A phenylalanine on a helix lies at the center of this binding site, flanked by aliphatic and charged side chains, with a β-strand nearby. The target is an archaeal RelE/ParE family toxin from a type II toxin-antitoxin system, and the binder is a nanobody.

Target sequence: MTFTVTLASQPRKFIKKLSEPNLARVFKKLDALSSNPLPKGAKIVEGRREKTYRVRAGDIRILYTVFWEEKVVLISIIDRRPTAYR

Starting nanobody: QVQLQESGGGLVQAGGSLRLSCAASGSTYRFLAAGWYRQAPGKLRELVAAINSDGNTYYADSVKGRFTISRDNAKNTVYLQMNSLKAEDTAVYYCNALLGSGGLSRLYWGQGTQVTVSS

The predicted pose of the binder on its target:
Amino acid sequence: MTFTVTLASQPRKFIKKLSEPNLARVFKKLDALSSNPLPKGAKIVEGRREKTYRVRAGDIRILYTVFWEEKVVLISIIDRRPTAYR
Amino acid sequence: QVQLQESGGGLVQAGGSLRLSCAASGSTYRFLAAGWYRQAPGKLRELVAAINSDGNTYYADSVKGRFTISRDNAKNTVYLQMNSLKAEDTAVYYCNALLGSGGLSRLYWGQGTQVTVSS
Repeated sequence: MTFTVTLASQPRKFIKKLSEPNLARVFKKLDALSSNPLPKGAKIVEGRREKTYRVRAGDIRILYTVFWEEKVVLISIIDRRPTAYR
Repeated sequence: QVQLQESGGGLVQAGGSLRLSCAASGSTYRFLAAGWYRQAPGKLRELVAAINSDGNTYYADSVKGRFTISRDNAKNTVYLQMNSLKAEDTAVYYCNALLGSGGLSRLYWGQGTQVTVSS
């Protein structure tokens, strides 16, 4: 593993409540980010002060910043995307 | 400094049982979530079980009904009880965990423990 995945307060609270299948999906995605912080499907999120990336785990989105010199991935938000309406 | 230490691996006959342990050093840190991965030679690493701090669990289909993940909060330890072991369960088993206190948590890996199931 080459990057340290670090979670801020909101992602910590979110993970405490996850159940199957999202528990596995999120856990696997965090593991994958520690090996490659820019996987296929990662996208830049506009309008953020820091360069922020987004990946998905099912209907969960994960927003993070990469500190390349420190080899840290800081997870700032994990949340569920609203389904098809709205 | 936080470290994860796996134990409980070894050689066992098919149909037998093993209990793996994953202990975190540093008593001020708590598991937010933990998982057991396994990797057999020539295969991709597979998440076989996971548990979060609220007690929600996940099991891969290949181990459902045979493996049980649990935790002991007082000992800051996560367990994998493996029953009815099969030859295809032979692999190196790795624990990983989100550990932390206060505002930040980090993902840590253990070094792995070998499980070998003979017929």

All structures and binding effects here are computed estimates that only experiments could confirm. Residues are numbered sequentially along each chain, without an antibody numbering scheme.

In the starting model, binder A33, Y37, L47 and N96 surround that phenylalanine, target F27, while binder R45 forms a salt bridge with target D31. CDR2 meets the end of a target helix and the loop after it, from I15 to E20. CDR3 pairs backbone to backbone with the target strand at V5 and L7.

## Variant 1: G35->Y

Per the model, G35->Y probably lowers affinity for the target sharply. The CDR1 glycine only grazes target F27. Tyrosine rests against that ring, and binder A50 also reaches it, but binder L47 and N96 lose their hold on it and D54 leaves target K16. A large side chain here appears to crowd a space that F27 already fills. The starting design is kept.

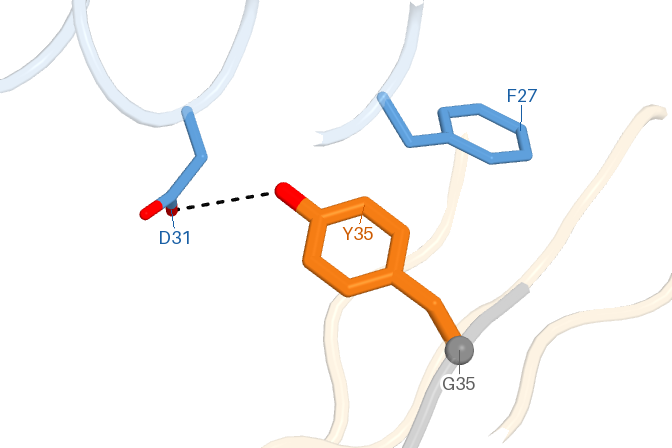
G35->Y near target F27 and D31, with the old side chain in gray, the new one in orange and target residues in blue. These views use one predicted model apiece and draw its polar contacts as dashes; the description keeps to bonds found in a majority of the models.

## Variant 2: Y58->A

Y58->A seems to leave predicted affinity intact. The CDR2 tyrosine lies against target E20 and A24, whereas alanine touches only E20. Binder K64 gains a salt bridge to E20, and binder L98 reaches target F27, which may offset the loss of the ring. The substitution is not adopted.

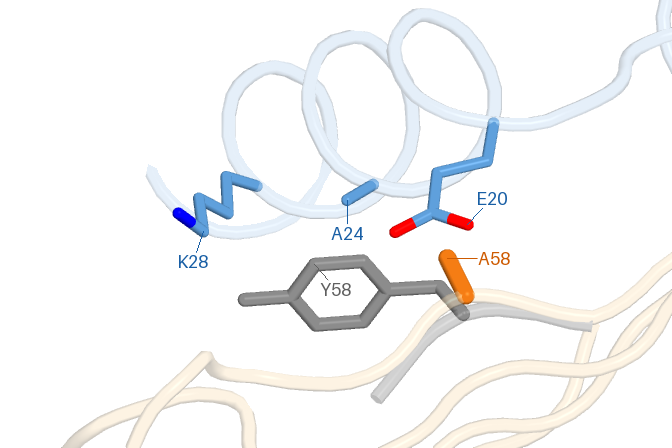
Y58->A beside target E20, A24 and K28.

## Variant 3: A33->F + N52->E

The A33->F + N52->E variant shows greatly reduced binding in the prediction. Originally, A33 in CDR1 touches target F27, and N52 in CDR2 hydrogen-bonds to the backbone of target I15, K16 and L18. The variant cannot be placed reliably, so its contacts are unknown. Added bulk near F27 or a negative charge near that backbone could be responsible. Both substitutions are dropped.

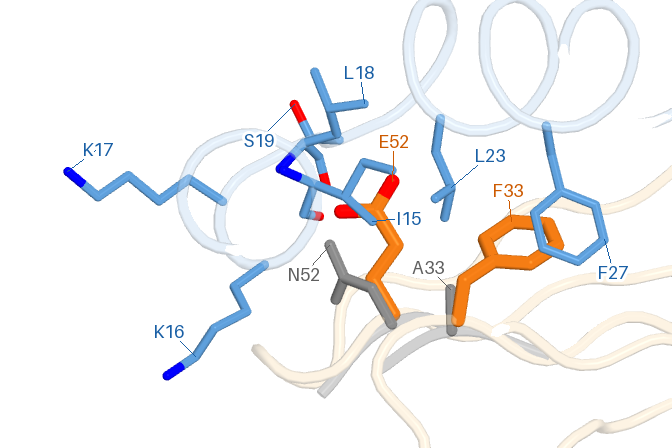
A33->F + N52->E laid onto the earlier design's pose, near target I15 through S19, L23 and F27.

## Variant 4: N56->K

Introduced into the binder, N56->K compromises predicted affinity. This CDR2 asparagine hydrogen-bonds to the backbone of target L18 and touches L18 and S19. Lysine retains only the S19 contact. Binder N52 also loses its bond to target I15, and binder D54 leaves target K16, although binder S105 gains a bond to target R12. The short amide probably fits this loop better than a long, positive side chain next to the target's lysines. N56 stays.

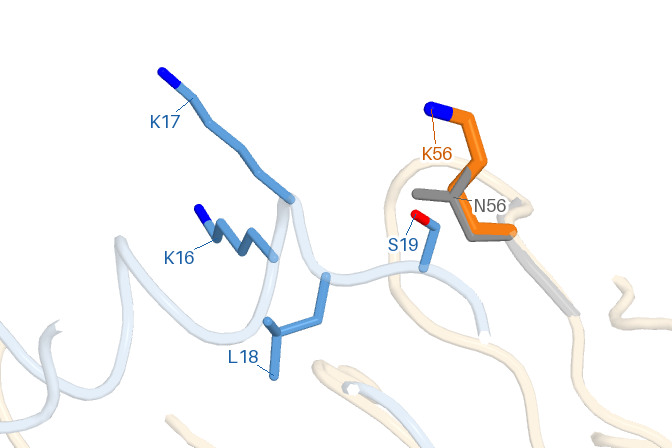
N56->K next to target K16, K17, L18 and S19.

## Variant 5: N52->D + Y58->R

Per the model, N52->D + Y58->R probably causes a large drop in affinity. The pair replaces the amide that bonds to the target backbone and the ring that covers target E20 and A24. Arginine might in principle pair with E20, but no dependable binding geometry emerges. This variant alone cannot apportion the loss, and neither change is kept.

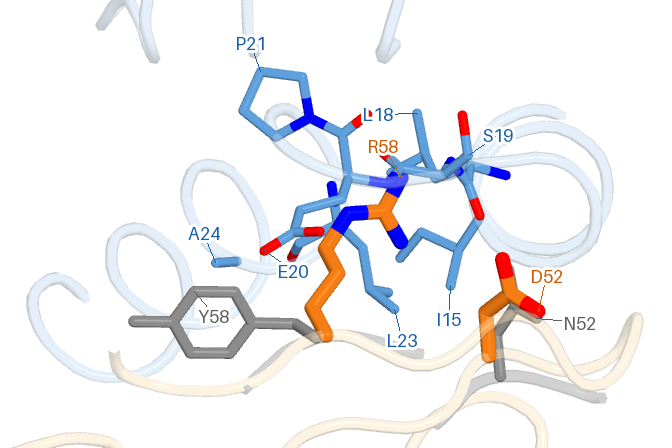
N52->D + Y58->R laid onto the earlier design's pose, near target I15, L18 through P21, L23 and A24.

## Variant 6: N52->D

N52->D alone seems to diminish predicted affinity severely, again leaving the binder without a reliable placement. It is therefore sufficient for a loss like the previous one. Aspartate is nearly the same shape as asparagine, but it is charged and cannot normally donate hydrogen bonds. The end of a helix exposes carbonyl oxygens, so those around target I15, K16 and L18 plausibly repel it. The starting design remains the best so far.

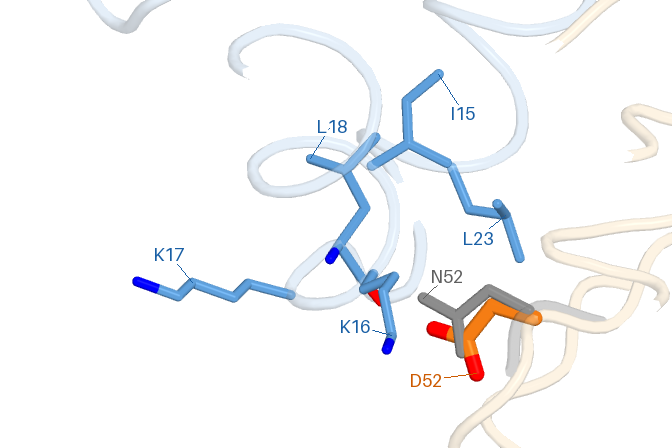
N52->D near target I15, K16, K17, L18 and L23.

## Variant 7: A50->M + L107->V

The A50->M + L107->V variant shows much weaker computed binding. In CDR2, methionine keeps alanine's contact with target L23 and extends to F27. In CDR3, valine keeps the backbone bond and contact with target V5 but no longer reaches L30. As with G35->Y, binder L47 and N96 lose target F27, and binder D54 loses target K16. The resemblance suggests crowding around F27, though the shorter side chain at 107 may also contribute. The pair is discarded.

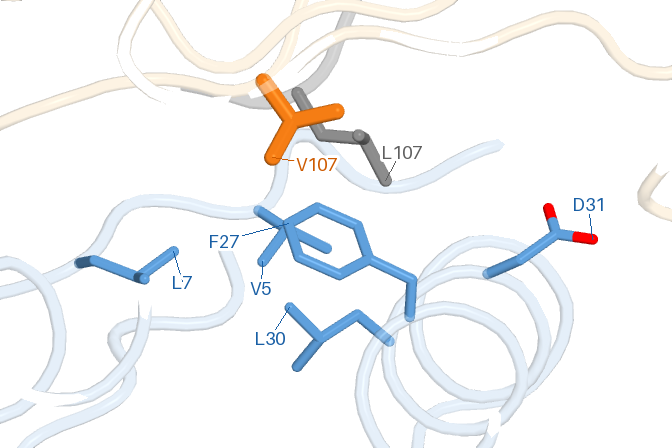
L107->V among target V5, L7, F27, L30 and D31.

## Variant 8: S105->W

Introduced into the binder, S105->W improves predicted affinity. The CDR3 serine pairs with the backbone of target L7 and touches target R12. Tryptophan preserves both interactions and adds side-chain contact with L7. Its broad ring may cover more of the leucine and arginine in this design, even though binder L104 loses target T6 and binder L107 loses target L30. This becomes the best design so far.

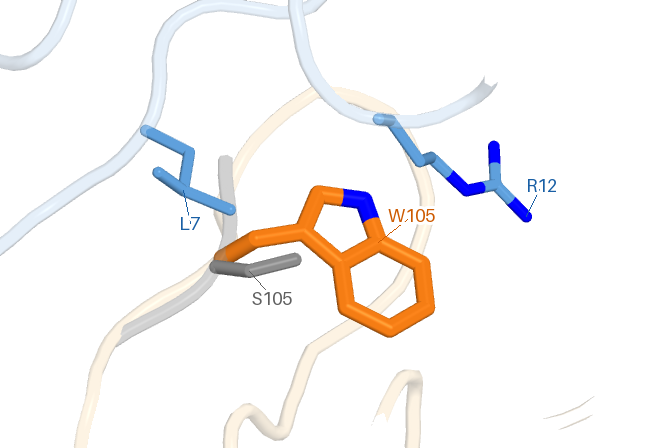
S105->W beside target L7 and R12.

## Variant 9: Y58->A

Per the model, Y58->A probably does not alter affinity now that W105 is present. Alanine again keeps target E20 and gives up A24, this time with no new contacts elsewhere. The tyrosine ring apparently contributes little on balance. The best design so far keeps Y58.

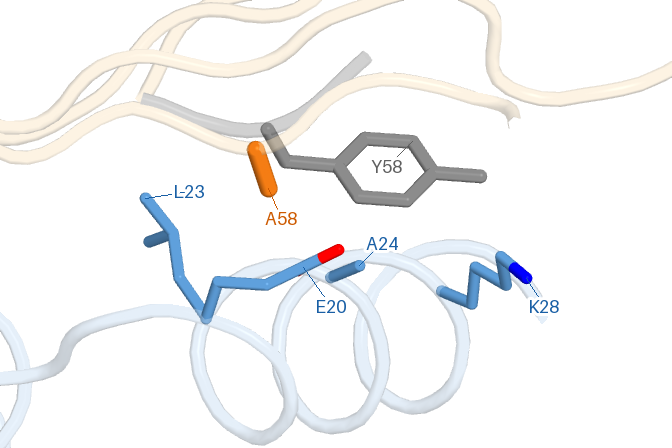
Y58->A in the W105 design, near target E20, L23, A24 and K28.

## Variant 10: L32->T

L32->T seems to leave modelled affinity where it was. The CDR1 leucine touches target R12, I15 and K16, and the smaller, more polar threonine misses I15. Binder N52 gains contact with target K16 and binder L104 regains target T6, while binder W105 loses its side-chain contact with target L7. Flanked by charged target residues, position 32 may not need to be strongly hydrophobic. L32 is retained.

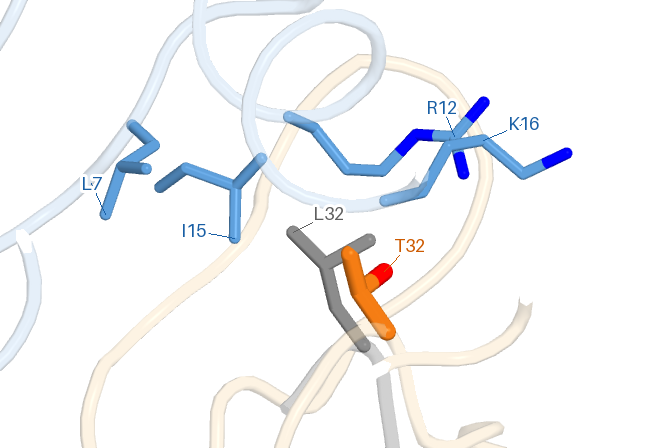
L32->T near target L7, R12, I15 and K16.

## Variant 11: A34->S

The A34->S variant shows improved binding in the model. This CDR1 position only brushes target F27, both before and after the substitution, and the sole gain is that binder L107 touches target L30 again. The contacts do not clearly explain the result, although the new hydroxyl might act within the nanobody itself. Binder S34 joins W105 in the best design so far.

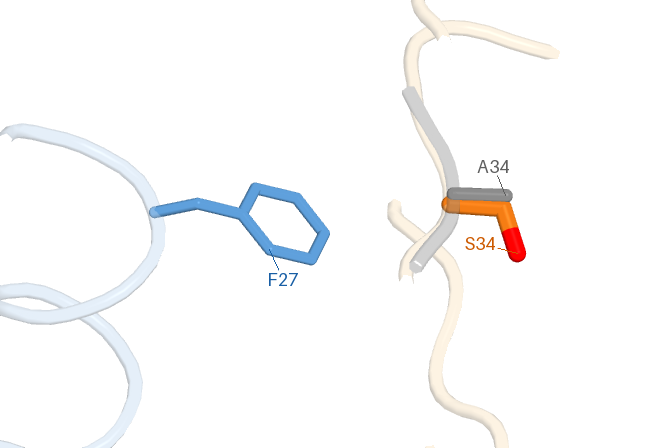
A34->S near target F27.

## Variant 12: Y58->A + R106->I

Introduced together, Y58->A + R106->I raise predicted affinity. Alanine now touches target L23 as well as E20 and A24. In CDR3, arginine lay against target T4 and T6, whereas isoleucine only skims T4, V5 and T6. Elsewhere, binder Y37 gains a hydrogen bond to the backbone of target F27, binder A50 reaches F27, and binder W109 bonds to target S34. Binder L107 loses target L30.

The smaller residue at 58 may let CDR2 settle closer, and β-branched isoleucine may favor the strand shape of CDR3. Y58->A alone was neutral in earlier designs, but R106->I has no separate test, so the credit belongs to the pair. Both are carried forward.

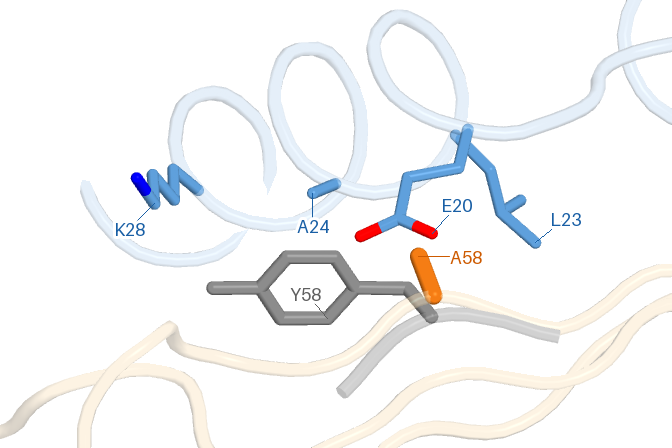
Y58->A, made together with R106->I, beside target E20, L23, A24 and K28.

## Variant 13: N52->W

Per the model, N52->W probably weakens binding greatly. Tryptophan keeps a hydrogen bond to the backbone of target I15 and touches K16 and L23, but the backbone bonds to K16 and L18 disappear. The binder also shifts position: its Y37 loses the bond to target F27 and contact with target D31, and its L47 leaves F27. The ring seems too large to fit without disturbing the center of the interface. N52 stays.

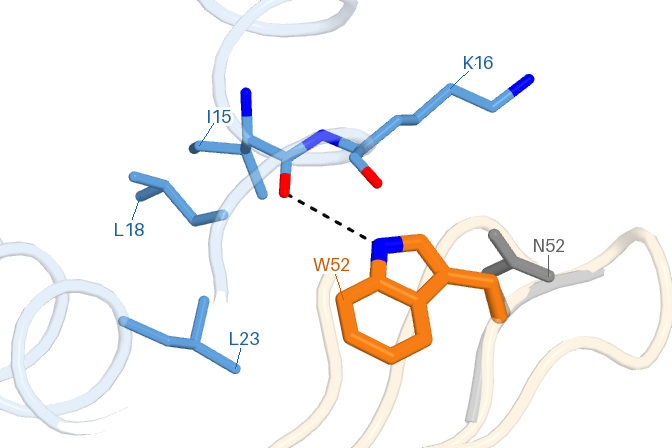
N52->W with the old binder laid onto the new pose, near target I15, K16, L18 and L23.

## Variant 14: I51->M

I51->M seems to have little effect on predicted affinity. Either side chain at this CDR2 position makes only marginal contact with target L23, which may explain why the exchange is tolerated. Binder Y37 loses its close contact with target F27 at no evident cost. The substitution is not adopted.

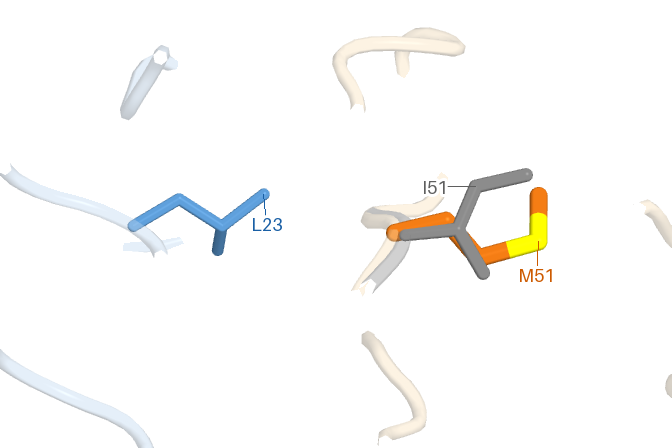
I51->M near target L23.

## Variant 15: N52->V

The N52->V variant shows essentially unchanged computed binding. Valine gives up asparagine's hydrogen bonds and instead nestles against target I15, K16 and L23. Binder D54 gains a backbone bond to target K16, while binder N56 loses close contact with target L18, as binder Y37 does with target F27.

The asparagine bonds are thus replaceable. Taken with the aspartate, glutamate and tryptophan variants, this suggests that position 52 mainly needs a compact, uncharged side chain. With no gain from valine, N52 is kept.

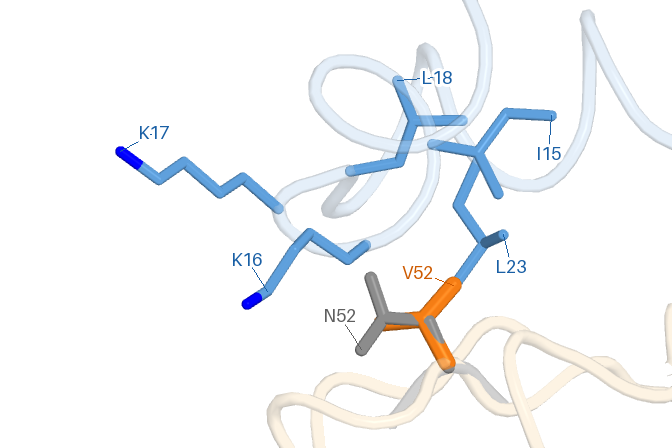
N52->V among target I15, K16, K17, L18 and L23.

## Variant 16: W105->A

Introduced into the binder, W105->A conserves predicted affinity. Alanine retains both the backbone pairing with target L7 and the contact with target R12. The backbones of binder G102 and G103 gain hydrogen bonds to R12, and binder N52 touches target K16. Meanwhile, binder L32 loses target I15 and binder W109 loses target S34.

Tryptophan helped when it replaced serine, but its ring is dispensable in this later design, perhaps because the neighboring glycines compensate. W105 nevertheless stays, since alanine brings no improvement.

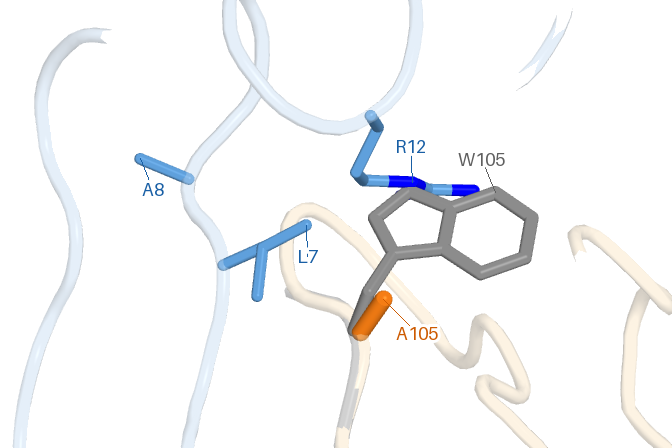
W105->A beside target L7, A8 and R12.

## Variant 17: L104->Q

Per the model, L104->Q probably does not alter affinity for the target. The CDR3 leucine makes only glancing contact with target T6, L7, A8 and L74, and glutamine makes no consistent contact at all. This position appears peripheral enough to accept a polar residue. The substitution is not adopted.

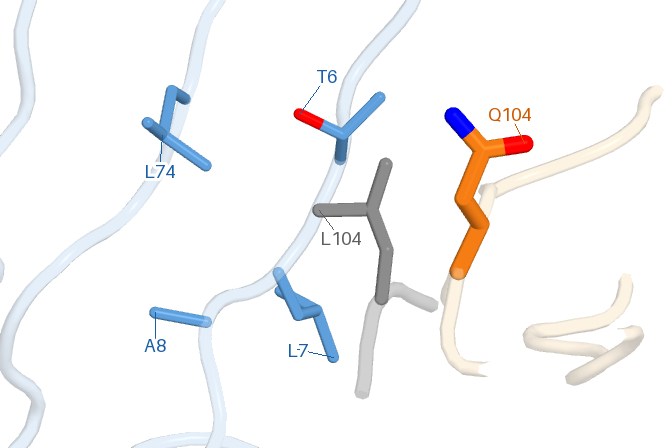
L104->Q near target T6, L7, A8 and L74.

## The resulting design

The best design overall is variant 12, which carries A34->S + Y58->A + S105->W + R106->I. Its interface is modelled with confidence, and it is predicted to bind far better than the starting nanobody.

Final sequence: QVQLQESGGGLVQAGGSLRLSCAASGSTYRFLASGWYRQAPGKLRELVAAINSDGNTAYADSVKGRFTISRDNAKNTVYLQMNSLKAEDTAVYYCNALLGSGGLWILYWGQGTQVTVSS

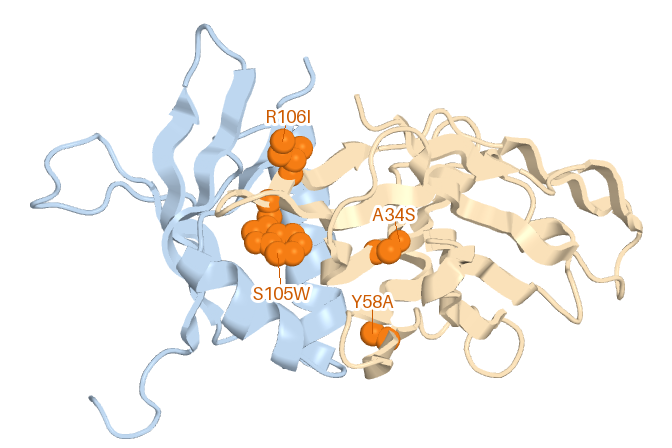
The final complex, with the target in pale blue, the binder in pale orange and the side chains that differ from the start as orange spheres.

## What the target asks of a binder

The predictions favor leaving room for target F27 among binder A33, Y37, L47, A50 and L98. Glycine is preferred to tyrosine at binder position 35, and serine to alanine at 34. Added bulk at 33 or 50 also warrants caution, although each was tested only alongside another substitution. Around this hydrophobic center, binder R45 and K64 pair with target D31 and E20, and binder W109 bonds to target S34. These contacts appear in the final model but were not tested by substitution.

Along target I15 to S19, the predictions favor a compact, neutral residue at binder position 52, either asparagine or valine, and asparagine over lysine at 56. Acidic side chains and tryptophan are best avoided at 52.

At the target strand, the favored designs preserve the backbone pairing of binder 105 and 107 with target L7 and V5. Position 105 does well with tryptophan or, in the final design, alanine, and leucine is the safer choice at 107. Alanine at 58 and isoleucine at 106 are favored as a pair. Binder positions 32, 51 and 104 tolerate the substitutions tried, with no predicted gain.